# Nanobody variants against a bacterial DUF3303 domain-containing protein

Target sequence: MALYVAFFRFKPGTNVLQGLEAFERRKTFRHPRQARVLAELWVNAPEGLPQVVLAWEADDEGPGDYYEAAWGDLFDITIAPATLPVSELPADLPESLRQQLK

Starting nanobody, numbered sequentially along the chain: QVQLQESGGGLVQAGGSLRLSCTTSGRTSDIKAISWFRQAPGEEREFVGAIIWRIGATYYADSVKGRFTISRDNAKNTFYLQMNSLKTEDTAVYYCAAGVRVSDSLRIRLAYWGQGTQVTVSS

Modelled complex:
Amino acid sequence: MALYVAFFRFKPGTNVLQGLEAFERRKTFRHPRQARVLAELWVNAPEGLPQVVLAWEADDEGPGDYYEAAWGDLFDITIAPATLPVSELPADLPESLRQQLK
Amino acid sequence: QVQLQESGGGLVQAGGSLRLSCTTSGRTSDIKAISWFRQAPGEEREFVGAIIWRIGATYYADSVKGRFTISRDNAKNTFYLQMNSLKTEDTAVYYCAAGVRVSDSLRIRLAYWGQGTQVTVSS
Repeated sequence: MALYVAFFRFKPGTNVLQGLEAFERRKTFRHPRQARVLAELWVNAPEGLPQVVLAWEADDEGPGDYYEAAWGDLFDITIAPATLPVSELPADLPESLRQQLK
Repeated sequence: QVQLQESGGGLVQAGGSLRLSCTTSGRTSDIKAISWFRQAPGEEREFVGAIIWRIGATYYADSVKGRFTISRDNAKNTFYLQMNSLKTEDTAVYYCAAGVRVSDSLRIRLAYWGQGTQVTVSS
């Protein structure tokens, strides 16, 4: 399992009702089974911040493709791998994840 | 350089069924996902469902789950949206979009869109 974070920013030049459209679409959207969602935050913040911050655990990058497929018409989505502090990780973490933390 | 064309739209009675096609051409080896969206007049665009190569699975919005099914032709150039138990609220223009790998990135973007096909469900 690996950790991922995504930042969703509305595309430039899109319509002023985008918050409403995104909110309505969210009501019927479900996360892929392959993603264990850790956090989903809809940010009510000044310009320059992403509108949604999402963090999840998965075996590979597959869930990111789904987020692009479902939301990529409204948002520019940036996805990055993530790690936890080494001193807080349980001993049973996958070896590949432990190597990324060194 | 991917082209998409939807077909199969039309008029159907509530409770009926319809199958839409999304025919792809051009550099189709770059396609890693197909998404279906719909938009009714005066409404914002709504996600319907998607098929994702890397996950090997299909996903649907709750509004259509259990009624709609996405599949792929074995010849690999046509994707279907099978719509069963249709309701008047399913009336919309339906679009397919292709998610493709961009440059050397491992990520995809929804870069190509069809022109849409009208589905009208009468009571």

All structures and outcomes here are computed predictions, and none comes from an experiment.

## The CDR2 and CDR3 loops

If we introduce R54Y into the binder, does predicted binding go down? Yes, it drops sharply. Binder Arg54 forms salt bridges with target Glu61 and Asp65, hydrogen bonds to the Glu61 backbone and lies against Gly62. With tyrosine, no reliable complex emerges, probably because a neutral ring cannot pair with those acids. The starting design remains the reference, the best so far, on which each candidate is built.

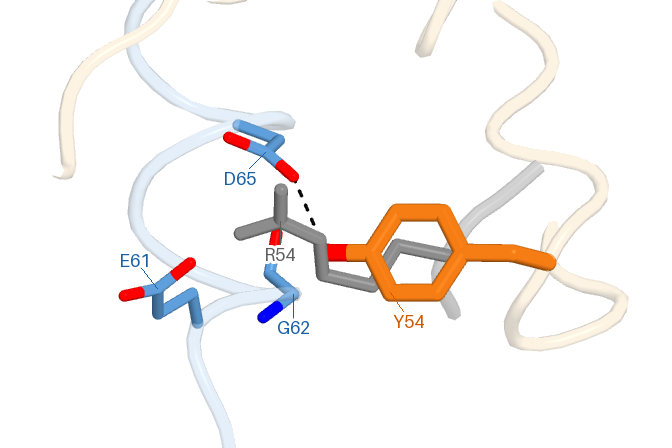
R54Y is shown with the old side chain in gray, the new one in orange, and target Glu61, Gly62 and Asp65 in blue. Dashes in these pictures mark polar contacts in a single prediction; the text goes by what most predictions agree on, which may be fewer bonds.

Is R107S a good or bad idea for binding? A good one: predicted affinity rises greatly. Binder Arg107 only grazes target Thr78, whereas serine rests against Ile79, and binder Leu106 gains contact with target Ala80. The smaller residue may let CDR3 settle closer to this target strand. This candidate becomes the reference.

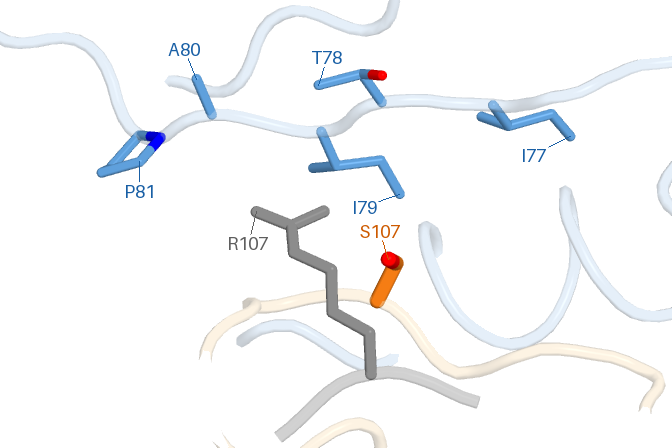
R107S is shown beside the target stretch from Ile77 to Pro81.

Should L106I+L110G be considered a gain-of-binding variant? No, it loses much of its predicted binding. Binder Leu106 touches target Tyr4, Glu61, Ala80 and Pro81, while binder Leu110 sits on the target helix at Glu68, Ala69 and Gly72. The candidate cannot be placed with confidence. Isoleucine reshapes one hydrophobic contact and glycine removes the other, so either could be responsible.

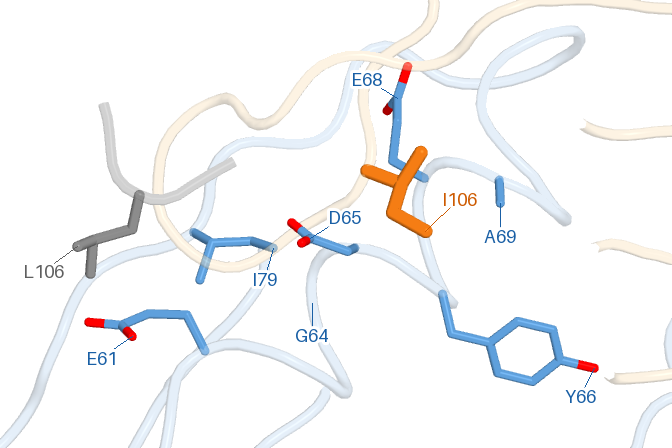
L106I is overlaid on the earlier pose, near target Glu61, Asp65 and Ile79.

## CDR1 and the other loops

Does K32R make the binder stick better to the target? No, predicted binding stays roughly where it was. Neither lysine nor arginine at this CDR1 position keeps a steady contact, and the charge is unchanged. Binder Ser107 picks up target Gly64 without evident benefit, and the reference stands.

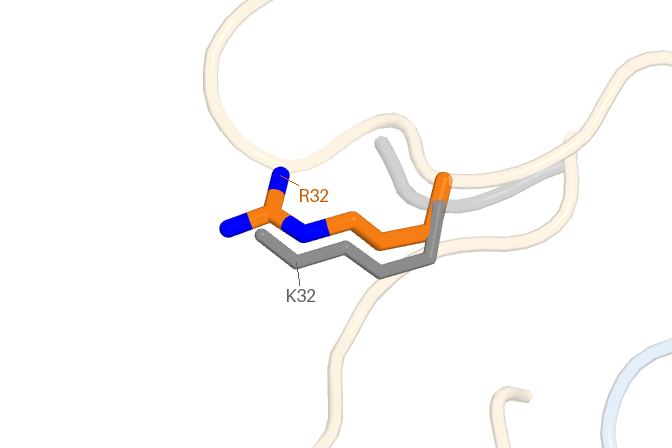
K32R is shown with no target residue close enough to draw.

Had the binder carried Y59W+I108S, would it be expected to hold on more firmly? No, far less firmly. Binder Tyr59 in CDR2 leans on target Pro32 and Tyr66 and hydrogen bonds to Gln34, while binder Ile108 covers target Asp65 and Glu68. The candidate has no dependable binding arrangement. Tryptophan adds bulk and lacks the hydroxyl, and serine gives up nonpolar surface, but their effects cannot be separated.

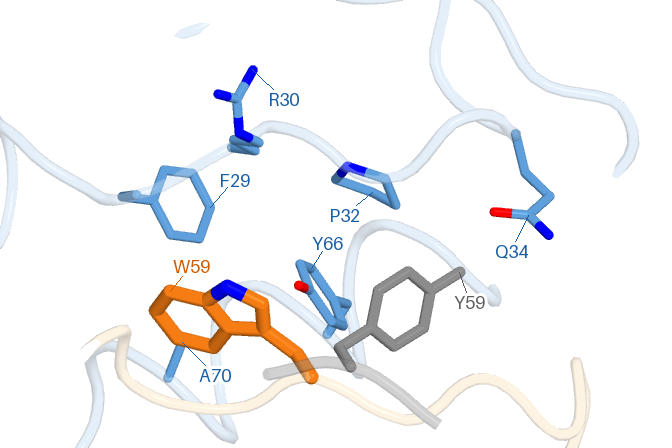
Y59W is shown among target Phe29, Arg30, Pro32, Gln34 and Tyr66.

If we introduce K32R+R101K, does binding go down? No, it is predicted to go up. Neither binder position holds the target steadily, before or after, and the new contact between binder Ser107 and target Gly64 also appears with K32R alone. That comparison points to R101K in CDR3, by itself or together with K32R, though the contacts do not explain the gain. Both mutations enter the reference.

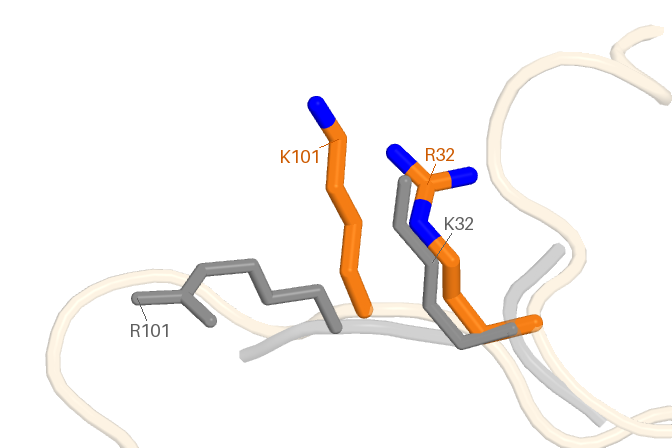
K32R+R101K is shown with no target residue within drawing range.

Is A33V+S35M a good or bad idea? A bad one: modelled binding falls steeply. In CDR1, binder Ala33 just brushes target Ala69, and binder Ser35 hydrogen bonds to that residue's backbone. No convincing complex forms with the larger pair, which may crowd the helix as well as remove the bonding hydroxyl.

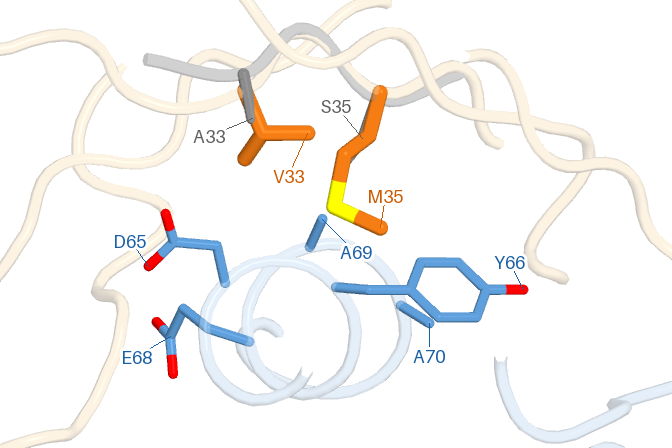
A33V+S35M is overlaid on the earlier pose, near target Tyr66, Ala69 and Ala70.

Does S35W count as a gain-of-binding variant? No, the predicted loss is large. Binder Ser35 reaches the backbone of target Ala69, and replacing it alone is enough to leave the binder's placement uncertain. This spot seems to suit a small hydrogen-bonding side chain and to have no room for an indole ring.

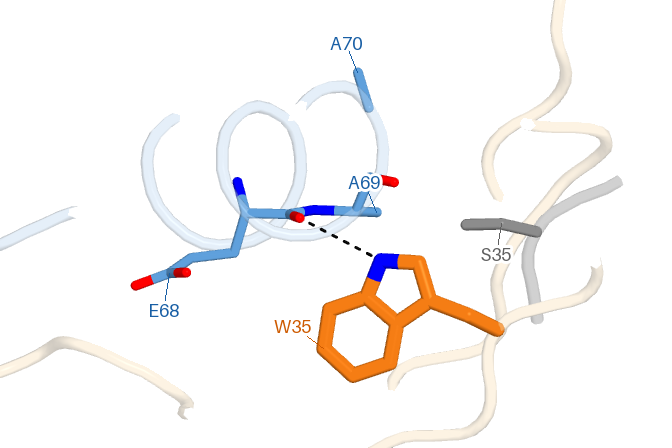
S35W is shown beside target Glu68, Ala69 and Ala70.

## Along the target's helix and strand

Does S107H+R109I make the binder stick better? No, it makes predicted binding much worse. Binder Ser107 touches target Gly64, whereas histidine meets Ile79 and hydrogen bonds to the Ile77 backbone. Binder residue 109 only skims target Glu68 in either form. These contacts do not explain the loss, although removing a positive charge near an acidic surface may contribute.

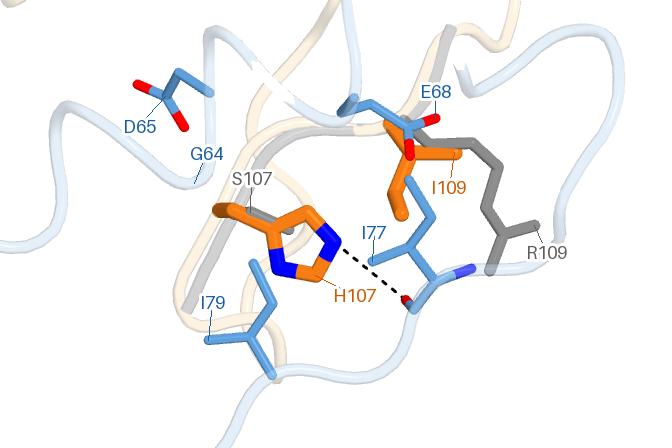
S107H+R109I is shown with target Gly64, Glu68, Ile77 and Ile79.

With I52V+I108L, would the binder hold on more firmly? No, less firmly in the prediction. Binder residue 52 still touches target Asp65 and Tyr66, and binder residue 108 still touches target Asp65 and Glu68, but its backbone hydrogen bond to Asp65 disappears. Binder Ser107 also shifts from target Gly64 to Ile77. Even these conservative changes of shape may alter how the loops sit on the helix.

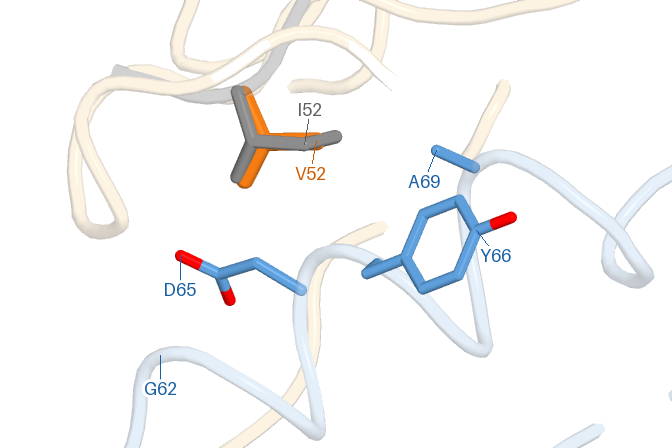
I52V is shown with target Gly62, Asp65, Tyr66 and Ala69.

If we introduce I108R+L110Q, does predicted binding drop? Yes, a long way. Binder Ile108 and Leu110 lie along the helix, making backbone hydrogen bonds to target Asp65 and Glu68 respectively. Arginine instead barely reaches target Ile77, glutamine just grazes Glu68, and binder Arg54 loses both salt bridges. Although acidic, this helix appears to favor nonpolar partners at one or both positions.

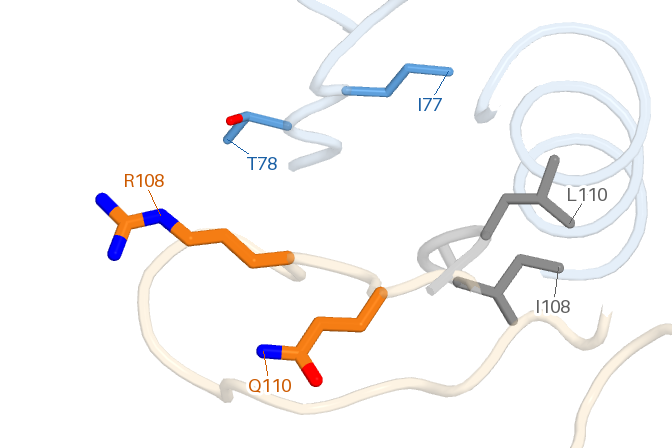
I108R+L110Q is shown near target Ile77 and Thr78, with the old binder overlaid on the new pose.

Is L106G+L110I a good or bad idea for binding? A bad one: computed affinity falls heavily, and no clear binding mode remains. Glycine removes the side chain with which binder Leu106 reaches target Glu61, Ile79 and Ala80. Isoleucine branches closer to the backbone than binder Leu110 and may fit less well over target Glu68, Ala69 and Gly72.

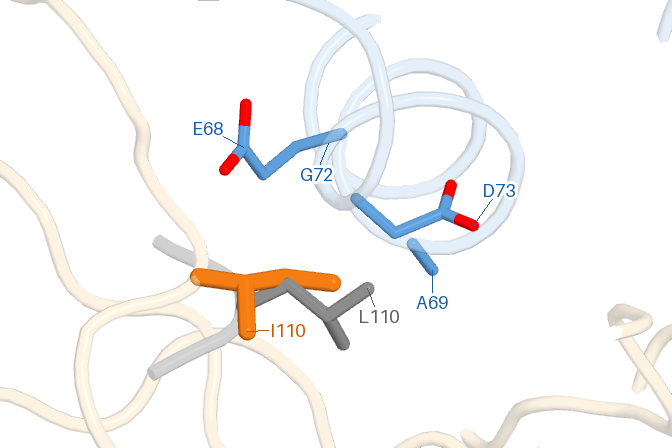
L110I is shown with target Glu68, Ala69, Gly72 and Asp73.

Should L106G+S107R be considered a gain-of-binding variant? No, the predicted effect is about neutral. Binder residue 106 trades target Glu61, Ile79 and Ala80 for a faint touch on Asp65. Binder residue 107 leaves target Gly64 to lie against Ile79 and hydrogen bond to its backbone, which may compensate. Binder Leu106 is therefore dispensable in this setting, but the reference stays the same.

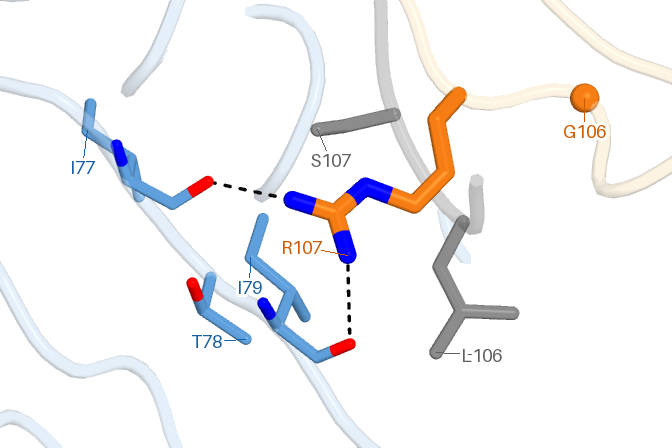
L106G+S107R is shown near target Ile77, Thr78 and Ile79, with the old binder overlaid on the new pose.

Does I52S+L110F help the binder stick? No, predicted binding is far worse, with no trustworthy fit. Binder Ile52 covers target Asp65 and Tyr66, and serine offers less surface to do so. Phenylalanine may be too bulky where binder Leu110 meets target Ala69 and Gly72. Either change could account for the loss.

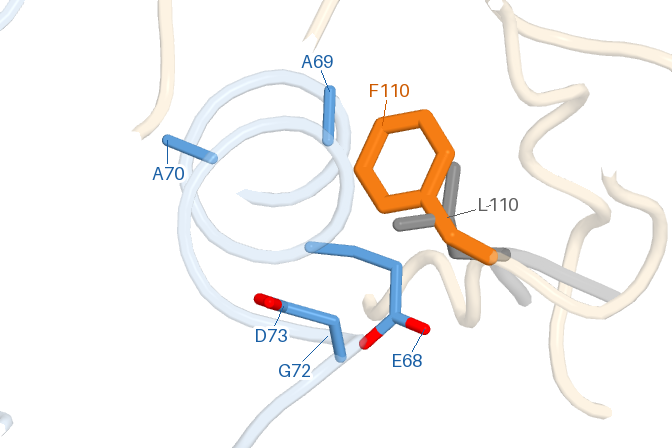
L110F is overlaid on the earlier pose, near target Glu68, Ala69, Gly72 and Asp73.

## CDR2 and the surrounding interface

Had the binder carried R54F, would its modelled grip be firmer? No, much weaker. Binder Arg54 pairs with target Glu61 and Asp65, and with phenylalanine the complex becomes uncertain. As with tyrosine, the likely reason is that an aromatic ring cannot replace a flexible, positively charged side chain at this acidic patch.

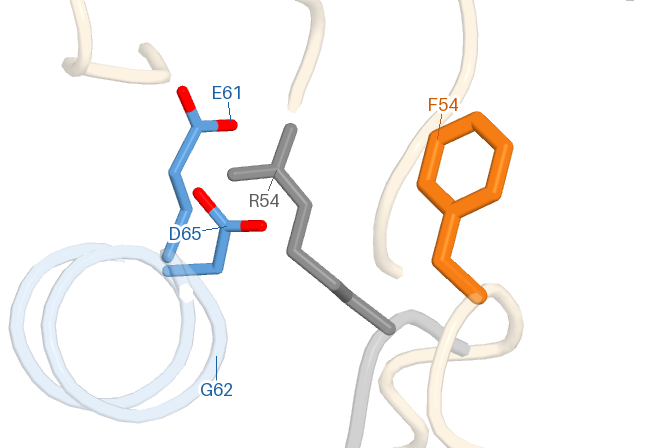
R54F is shown with target Glu61, Gly62 and Asp65.

If we introduce G56D+S107H, does binding go down? No, predicted binding goes up. Binder residue 56 has no steady contact in either form. Binder His107 keeps the serine's contact with target Gly64, adds Glu68, Ile77 and Ile79, and hydrogen bonds to the Ile77 backbone. Binder Ile52 gains target Ala69, while binder Arg54 touches target Asp65 but loses that salt bridge.

Histidine spanning helix and strand is a plausible source of the gain. However, it fares poorly alongside R109I and is never tried alone, so the credit belongs to the pair. Both mutations join the reference.

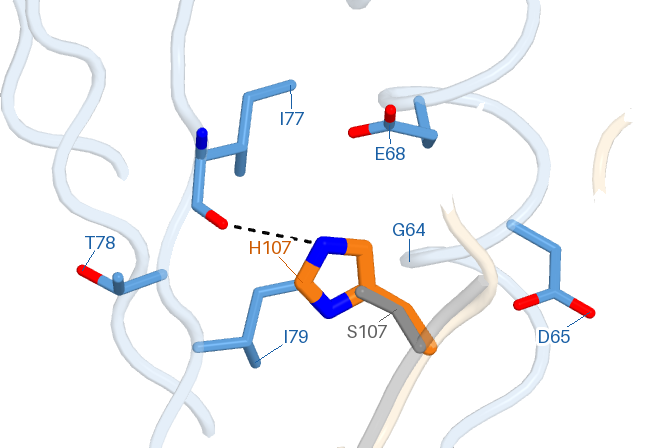
S107H is shown with target Gly64, Glu68, Ile77 and Ile79.

Is S35Y+Y59G a good or bad idea? A bad one: expected binding drops sharply, and the binder finds no reliable position. In the reference, binder Ser35 bonds to the backbone of target Ala69. Binder Tyr59 rests on target Phe29, Arg30 and Tyr66 and bonds to the Arg30 backbone. The pair probably crowds one site and empties the other.

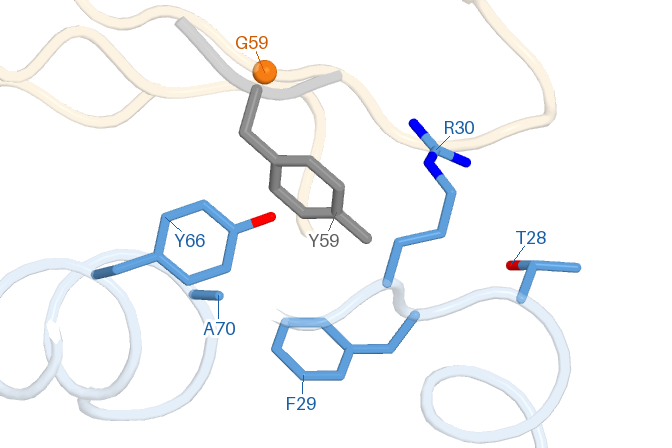
Y59G is overlaid on the earlier pose, near target Phe29, Arg30 and Tyr66.

## The CDR3 leucines

Is L110A a gain-of-binding variant? No, it brings a large predicted loss. Binder Leu110 covers target Glu68, Ala69 and Gly72, and shortening it alone leaves no credible complex. The target's small alanine and glycine probably offer a shallow surface that leucine fills and a methyl group cannot.

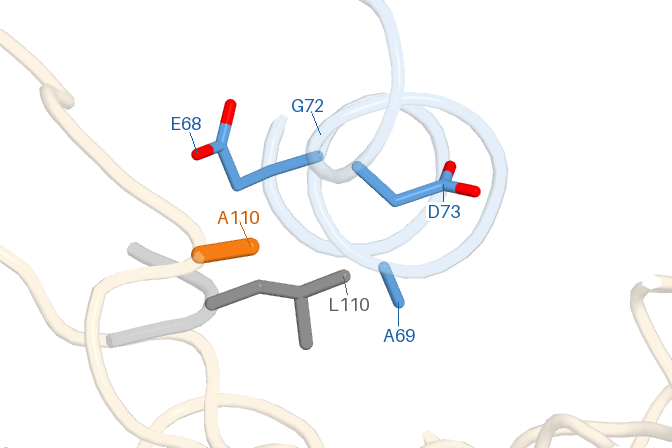
L110A is shown with target Glu68, Ala69, Gly72 and Asp73.

Does L106P make the binder stick better? No, it makes predicted binding worse. Binder Leu106 touches target Tyr4, Glu61, Ile79, Ala80 and Pro81, whereas proline only brushes Glu61. Binder Arg54 regains its salt bridge to target Asp65, but that is not enough. The lost strand contacts seem to go uncompensated here, and proline may also constrain the loop. The reference is retained.

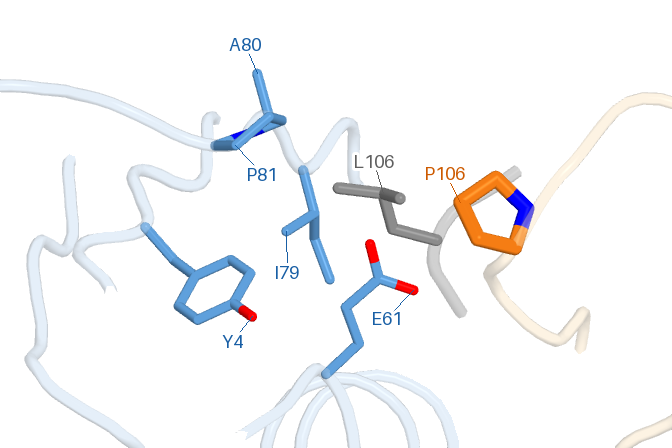
L106P is shown with target Tyr4, Glu61, Ile79, Ala80 and Pro81.

## What this target wants from a binder

The best design carries K32R+G56D+R101K+R107H relative to the start, with position 107 passing through serine. Its predicted binding is far better than the start's, and its interface is modelled with confidence.

Final sequence: QVQLQESGGGLVQAGGSLRLSCTTSGRTSDIRAISWFRQAPGEEREFVGAIIWRIDATYYADSVKGRFTISRDNAKNTFYLQMNSLKTEDTAVYYCAAGVKVSDSLHIRLAYWGQGTQVTVSS

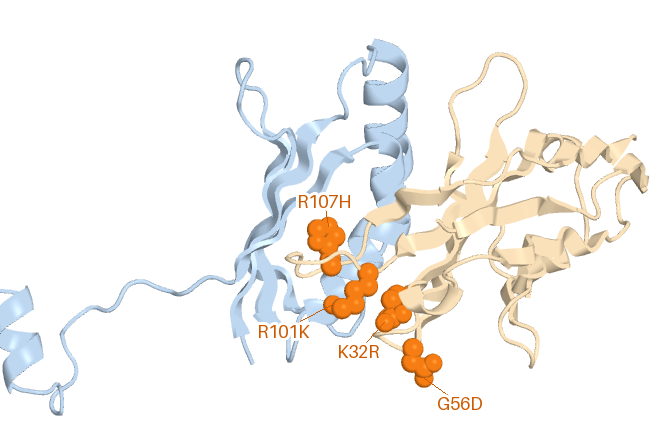
The final complex is shown with the target in pale blue, the binder in pale orange, and side chains that differ from the start as orange spheres.

The predictions favor a close fit to the target helix running from Glu61 to Asp73. Single mutations give the clearest support to three binder residues: positively charged Arg54 beside target Glu61, small, polar Ser35 at the backbone of target Ala69, and aliphatic Leu110 over target Ala69 and Gly72. Paired mutations suggest, less directly, keeping the binder's nonpolar Ile52 and Ile108 on the helix and its aromatic Tyr59 beside target Tyr66. The binder's framework residues Phe37, Arg45 and Trp113 surround target Asp73, though no candidate tests them.

The predictions also favor CDR3 contact with the target strand from Ile77 to Pro81. Binder Leu106 and His107 supply it in the best design, but the preferred side chains appear to depend on their neighbors.

The changes to avoid in the binder, on these predictions, are neutral aromatic rings at 54, bulk at 35, proline at 106 and replacement of Leu110, since every candidate that alters that leucine fares far worse.